# Fitting a nanobody to an 8-oxo-dGTP diphosphatase

The target is an 8-oxo-dGTP diphosphatase from Alphaproteobacteria, or possibly one domain of it. Enzymes of this kind break down an oxidized nucleotide before it can enter DNA.

Target sequence: MYLNVVACILKKNEKILISSRPQNKIFSGFFEFPGGKINPNEFVIEALKREIYEELGVMIDLRSIFFLKSYHVIQRKKKIRLIFFLCLNWFGEIFSKELQEFKWISPLSLNEFKMLKSNDKIINYLLSRSFPTTY

The starting binder is a 115-residue nanobody: QVQLQESGGGLVQAGGSLRLSCAASGSFDDDADMTWYRQAPGKQREWVATMIEYELKLYASSVEGRFTLSRDNAKNTVYLQMNSLKPEDTAVYYCNLERGDRQYWGQGTQVTVSS

Predicted starting complex, target first:
């Protein structure tokens, strides 16, 4: 029924990474968290690793991955379950593989950016509560 | 207000099995998420497994295929069946319940796997 989508909140020095939508896409100029659809027969963590590598060119450190929250959203008439993980460590240097713009921002500044509406709930979560900074 | 209690830890030889329980004193809602973490002395806490809304089961890659989540609604309890245990699974295991904007933590149960 729901399409499962993983997303990653990469955190460094009290800042989190947001990524612009590629040019020539719907909602160009909006920001989102890196991630994507889980493929058939793919485990969630495999999907997370694959999506982050494809978009950012880094290998996430699996020992630093933590489940945060999941949400149900309707996006373009599709029922989606967004599954958010926190990632505190990775190997390699982040770079844009698809011409997206990356920004490192304080979670307190999220409301200053055009974020996809499907992210409203995770944004409110990040603004309203402490989440783990060390594991 | 919900209180969580883990149980089922103990000493087991490598290759053995244990079943951990996380029992809640209050009722679970349909939208609750239950997560197992573990932490060995001097190591960072590690995510192990999550049951989202009592239906979707997520596992860390280190335990996939060996650990299985299940639940008993009548007892308000989530289980972690741990098979093919390895010495690196040795840790204190904690359960966490998140419902809406509230989190609840258990006190932990020790799992020790000897070679």
């Amino acid at each position: 029924m729901y399409l499962n989508v993983v997303a990653c909140i990469l955190k460094k020095n009290e800042k989190i990474l947001i990524s612009s939508r590629p040019q020539n896409k719907i909602f160009s100029g909006f920001f989102e968290f890196p991630g994507g659809k889980i493929n058939p027969n793919e485990f969630v963590i495999e999907a997370l690793k694959r999506e982050i590598y494809e978009e950012l060119g880094v290998m996430i450190d699996l020992r630093s991955i933590f489940f945060l929250k999941s949400y149900h959203v309707i996006q373009r008439k599709k029922k989606i379950r967004l599954i958010f993980f926190l990632c505190l460590n990775w190997f390699g240097e982040i770079f844009s593989k698809e011409l997206q713009e990356f920004k490192w921002i304080s979670p307190l500044s999220l409301n200053e950016f055009k974020m996809l509406k499907s992210n409203d709930k995770i944004i409110n979560y990040l603004l309203s509560r402490s989440f783990p900074t060390t594991y | 207000q919900v209180q969580l209690q883990e149980s089922g830890g103990g000493l087991v030889q490598a290759g053995g099995s244990l079943r951990l329980s996380c029992a809640a004193s209050g009722s679970f809602d349909d939208d609750a998420d239950m997560t197992w973490y573990r932490q060995a002395p001097g190591k960072q806490r590690e995510w192990v497994a999550t049951m989202i809304e009592y239906e979707l089961k997520l596992y860390a890659s280190s335990v996939e295929g060996r650990f299985t989540l299940s639940r008993d609604n009548a007892k308000n309890t989530v289980y972690l069946q741990m098979n093919s245990l390895k010495p690196e699974d040795t840790a204190v295991y904690y359960c966490n319940l998140e419902r809406g904007d509230r989190q609840y933590w258990g006190q932990g149960t020790q799992v020790t796997v000897s070679s």

The site lies largely on the target's strands, where F66, F67 and F85 form a hydrophobic patch with the helical residues V44 and I45. Around it are polar and basic side chains, including K69, S70, H72, R81 and R129. Numbering is sequential along each chain and follows no antibody scheme.

Every structure and binding effect described here is a computed prediction, not a measurement.

## 1. D33T/T50W

Combining D33T in CDR1 with T50W in CDR2 gives a large predicted loss against the starting design. Originally, binder D33 forms a salt bridge with target K69, and both mutated positions lie against target F67. The variant cannot be placed reliably, so its contacts are unknown. Losing the charge or crowding the patch with tryptophan could each be responsible.

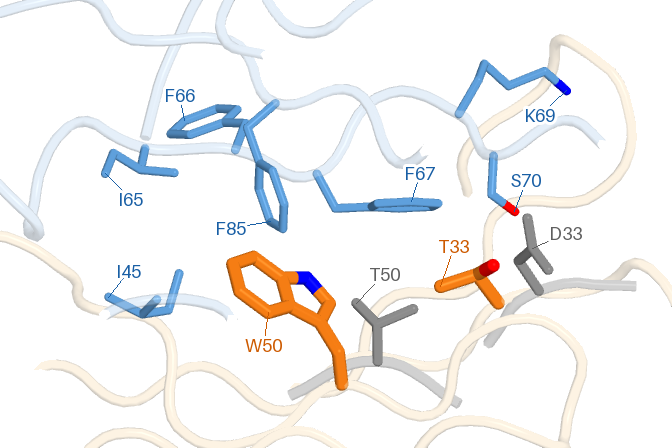
D33T/T50W near target F66, F67, K69 and S70, with old side chains in gray, new ones in orange and target residues in blue. Dashes in these pictures mark polar contacts in a single prediction; the discussion ignores those that don't recur across predictions.

## 2. L58E

L58E, in CDR2, comes out behind in the prediction. The leucine rests on target V44 and F67, whereas glutamate keeps to V44, hydrogen bonding to its backbone. Elsewhere, binder D33 and Y37 gain hydrogen bonds while I52, E64 and E98 give up contacts. The new polar bonds probably do not repay the cost of putting a charge on a hydrophobic surface.

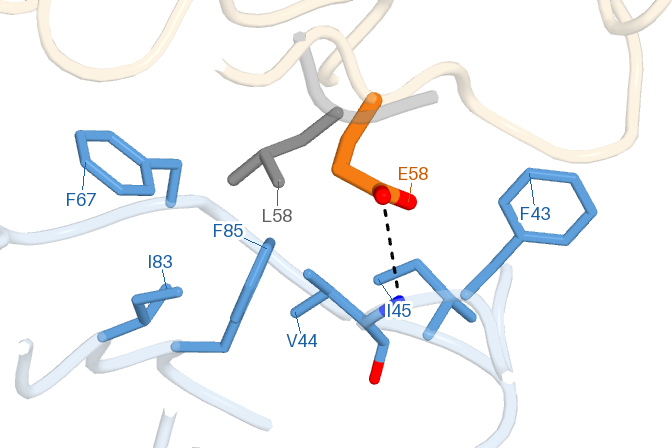
L58E with target V44, I45, F67, I83 and F85.

## 3. E53N/L58N

The CDR2 pair E53N/L58N is predicted to weaken binding greatly, and no dependable arrangement of the complex emerges. Binder E53 normally hydrogen bonds to target H72 and pairs with target R81, while binder L58 covers part of the hydrophobic patch. The asparagines remove a charge and a nonpolar side chain at once, so the blame cannot be divided.

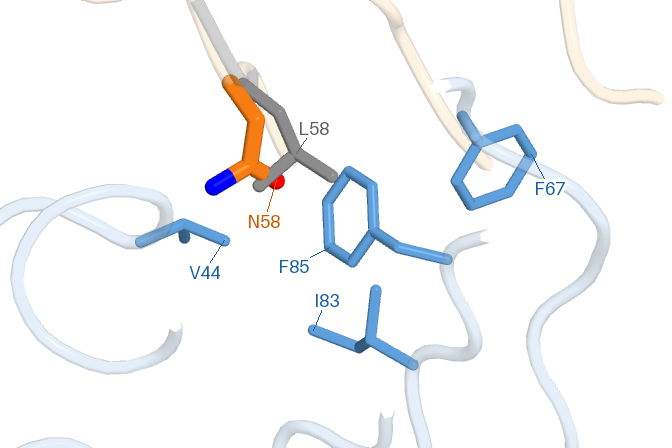
L58N laid onto the earlier design's pose, with target V44, F67, I83 and F85.

## 4. T35V

T35V, in CDR1, leaves the prediction essentially unchanged. Threonine only grazes target F67; valine, similar in shape but nonpolar, settles against it, and binder D33 gains a hydrogen bond to target S70. These additions bring no clear advantage, and the mutation is not kept.

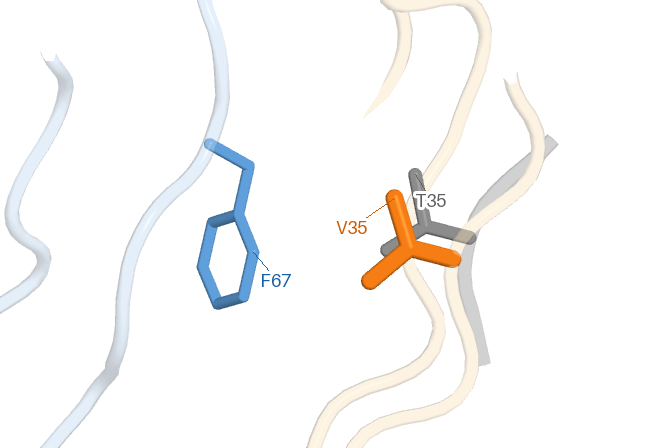
T35V beside target F67.

## 5. L56Q

L56Q, in CDR2, is expected to hurt badly. Leucine lies against target R81, and with glutamine the nanobody has no well-defined position. Arginine offers a hydrocarbon stem as well as a charged tip, so a nonpolar neighbor may suit it better here than an amide.

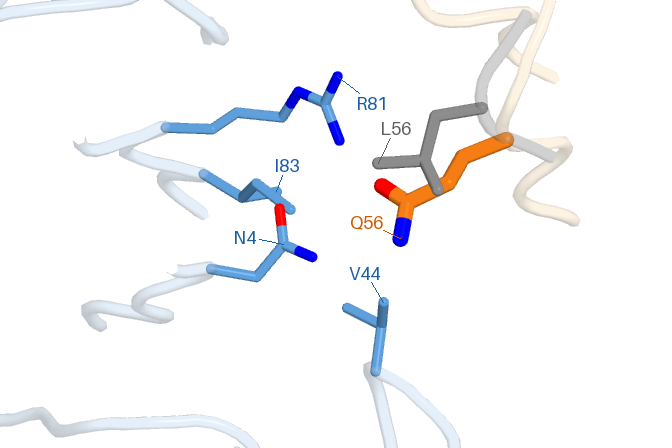
L56Q with target N4, V44, R81 and I83.

## 6. E55W

Next door in CDR2, E55W produces a predicted loss. The glutamate forms a salt bridge with target R81, which tryptophan cannot reproduce. The modelled complex is too uncertain to show whether the missing charge or the added bulk matters more.

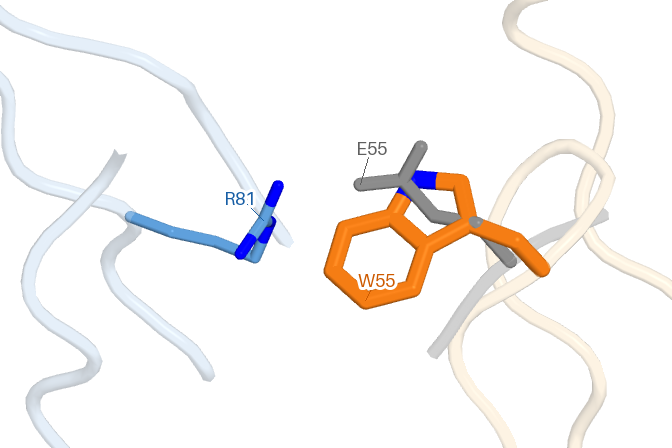
E55W beside target R81.

## 7. T50L/E53H

With T50L/E53H, both in CDR2, the nanobody falls far behind in the prediction. A larger side chain replaces the threonine against target F67, and histidine replaces the glutamate that engages target H72 and R81. No trustworthy placement results, and the effects of the two mutations cannot be separated.

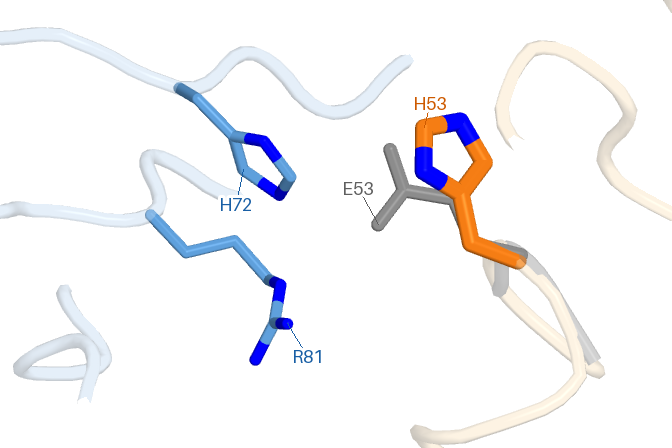
E53H laid onto the earlier design's pose, with target H72 and R81.

## 8. T50N

T50N is predicted to weaken binding. Asparagine still meets target F67, as threonine does, but binder D33 leaves that ring, binder E64 leaves target F43, and binder E98 loses its hydrogen bond to target Y125. A more polar side chain here may shift how the whole nanobody sits. The starting sequence remains the best design so far.

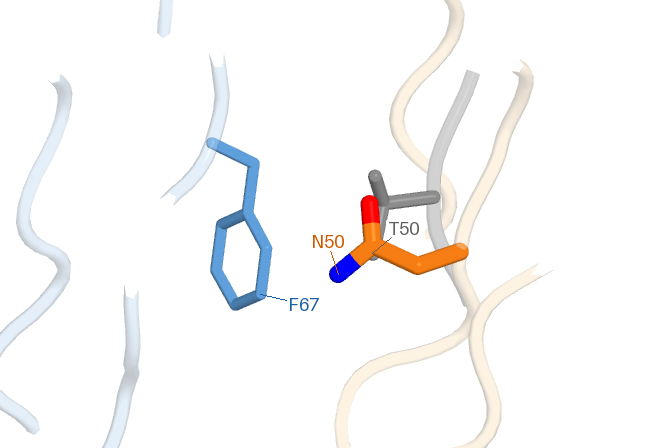
T50N beside target F67.

## 9. L56F

L56F brings a large predicted gain. Where leucine rests only on target R81, phenylalanine also reaches target N4 and I83. Binder L58 now touches I83 too, although framework Q44 no longer lies against target Y135. A flat, nonpolar ring plausibly covers this part of the strands more fully than leucine, and without glutamine's polarity. This variant becomes the best design so far.

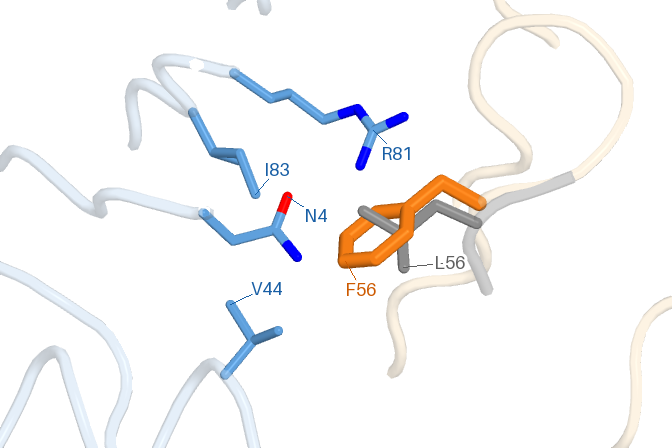
L56F with target N4, V44, R81 and I83.

## 10. D33M

Adding D33M to the L56F design is expected to hurt substantially. Methionine preserves the contact with target F67 but cannot form the salt bridge to target K69, and a backbone hydrogen bond between binder R45 and target Y135 disappears. A short acidic side chain seems better suited beside the lysine than a long nonpolar one.

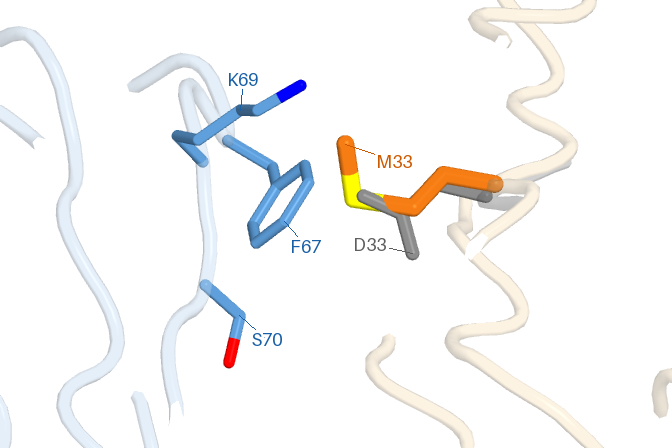
D33M with target F67, K69 and S70.

## 11. I52L/E55G

I52L/E55G, in CDR2, comes out ahead of the L56F design in the prediction. Leucine touches target F67 and S70 just as isoleucine does. Binder E55 no longer has a lasting partner in this background, and glycine has none either. Binder F56 loses target I83, and binder R45 loses its backbone bond to target Y135, so the contacts do not explain the gain. Both mutations join L56F in the best design so far, with neither credited alone.

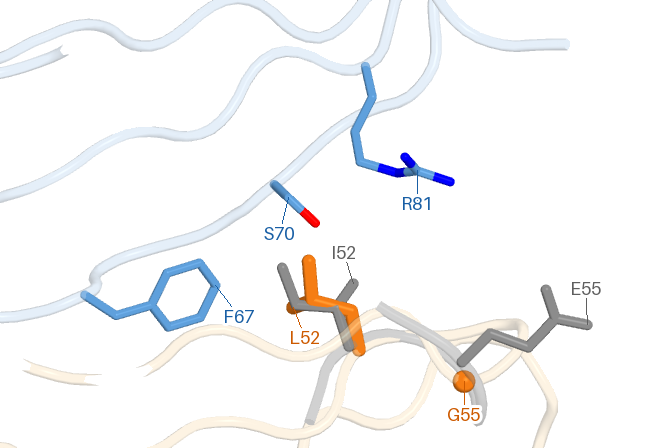
I52L/E55G with target F67, S70 and R81.

## 12. F56L

The reversion F56L causes a large predicted loss. Leucine keeps the contact with target R81 but no longer reaches target N4. This mirrors variant 9 and shows that the modelled advantage of phenylalanine persists after the neighboring mutations, even without its contact to target I83.

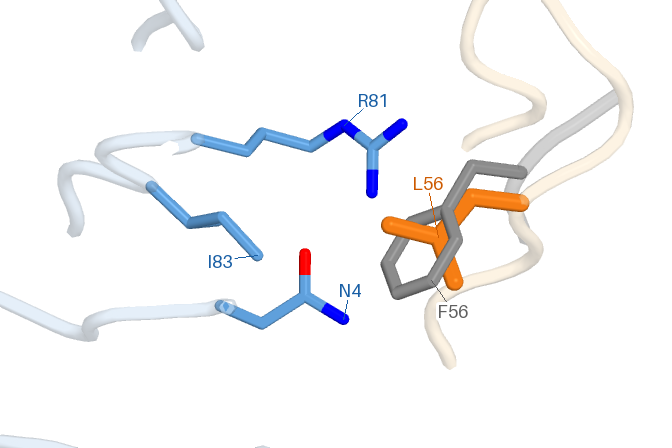
F56L with target N4, R81 and I83.

## 13. E98Q/D101N

In CDR3, E98Q/D101N is predicted to weaken binding. Binder E98 forms salt bridges with target K69 and R129 and a hydrogen bond with target Y125. Glutamine instead leans on K69 and bonds to the backbone of target L68, while the backbone hydrogen bond at binder position 101 moves from target R129 to S130.

Binder D33 also loses its salt bridge, and new contacts from binder Y37 and G100 do not compensate. This basic edge of the site appears to favor negative charge, though neither mutation is tested alone.

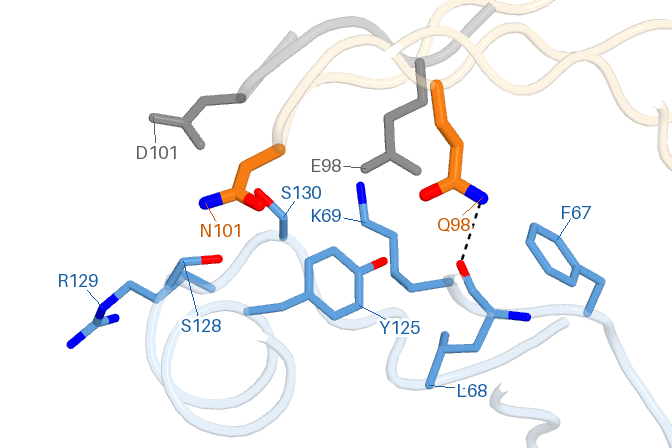
E98Q/D101N with target L68, K69, Y125, R129 and S130.

## 14. L58N

On its own, L58N lands far behind the best design so far in the prediction. The leucine now spans target V44, F67 and I83, and asparagine leaves the complex without a convincing arrangement. Together with L58E, this suggests that the position needs a hydrophobic side chain. L58N might also account for variant 3, although the background differs.

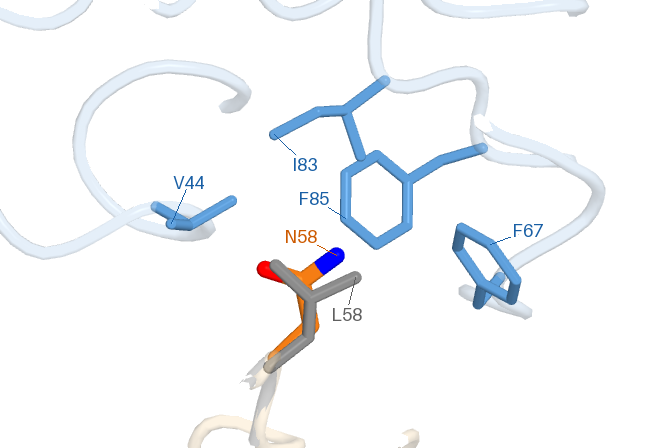
L58N laid onto the earlier design's pose, near target V44, F67, I83 and F85.

## 15. E53Y/Y54S

The CDR2 mutations E53Y/Y54S come out about level in the prediction and are not carried forward. Both original residues contact target H72; afterward, tyrosine 53 has no persistent partner and serine 54 only brushes the histidine. The salt bridge from binder D33 to target K69 goes too. The H72 contacts therefore look dispensable, and the predicted cost of D33M may involve more than a lost salt bridge.

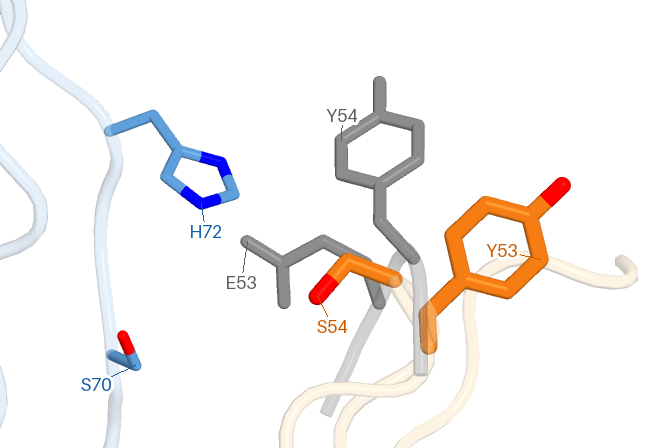
E53Y/Y54S with target S70 and H72.

## 16. Y59F

Y59F, in CDR2, makes no appreciable difference to predicted binding. Either ring has only a glancing contact with target I45, so the hydroxyl probably does little at the interface. The best design so far keeps its tyrosine.

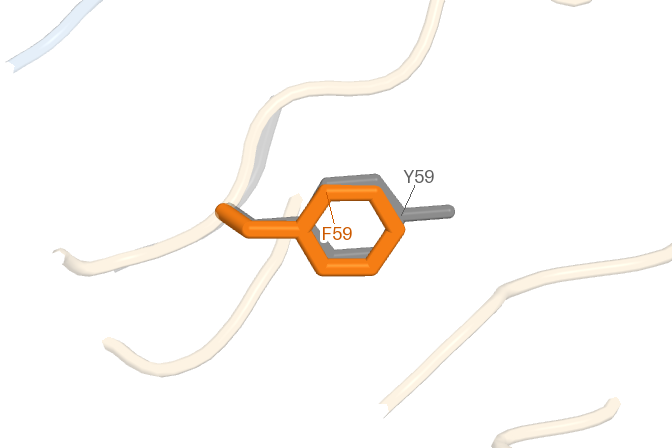
Y59F, with no target residue close enough to be drawn.

## 17. F56W/Y59K

A large predicted loss follows F56W/Y59K. Tryptophan stays against target R81 but loses target N4, and binder L58 comes away from target I83. Lysine, like the tyrosine before it, hardly meets target I45. An oversized ring at binder position 56 is a plausible cause, but an effect of the lysine cannot be excluded.

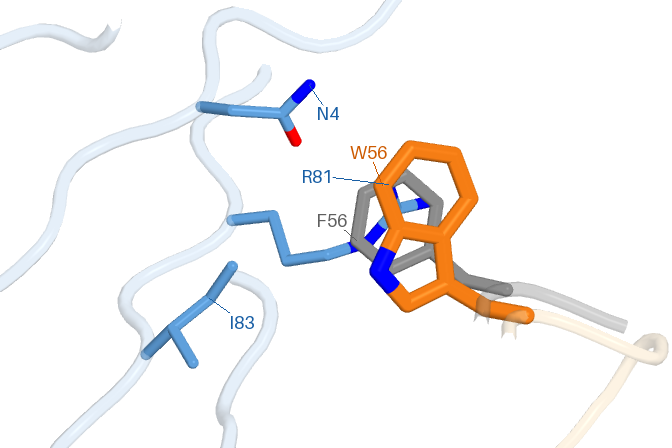
F56W with target N4, R81 and I83.

## The final design and what this target wants

The best design overall carries I52L/E55G/L56F, a large predicted gain over the start, and its interface is modelled with confidence.

Final sequence: QVQLQESGGGLVQAGGSLRLSCAASGSFDDDADMTWYRQAPGKQREWVATMLEYGFKLYASSVEGRFTLSRDNAKNTVYLQMNSLKPEDTAVYYCNLERGDRQYWGQGTQVTVSS

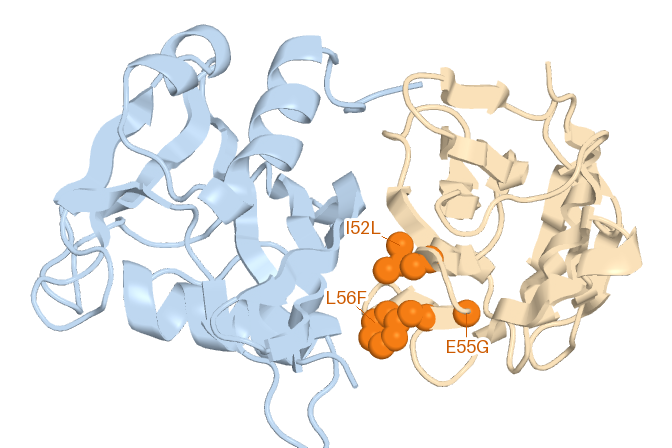
The whole final complex, with the target in pale blue, the binder in pale orange and side chains that differ from the start as orange spheres.

The predictions favor a hydrophobic center built around target F67, which binder W47, T50, L52 and L58 all touch. Framework W47 also covers target I45, F66 and F85, with binder Y37 alongside on F66, though neither framework residue is varied. The clearest preferences are phenylalanine at binder position 56, against target N4 and R81, and nonpolar leucine at 58, across target V44, F67 and I83. Compact threonine is preferred to asparagine at binder position 50, and L52 and G55 are supported as a pair.

At the rim, the predictions favor acidic residues near target K69 and R129: aspartate at binder position 33, and E98 with D101 in CDR3. Binder positions 35, 53, 54 and 59 each tolerate at least one substitution without predicted benefit. The changes to avoid are polar side chains at 56 or 58, a return to leucine at 56, methionine at 33 and neutralizing the CDR3 pair. Tryptophan also calls for caution, since it is disfavored at 55 in the starting design and appears at 50 and 56 only in double mutants predicted to bind much more weakly.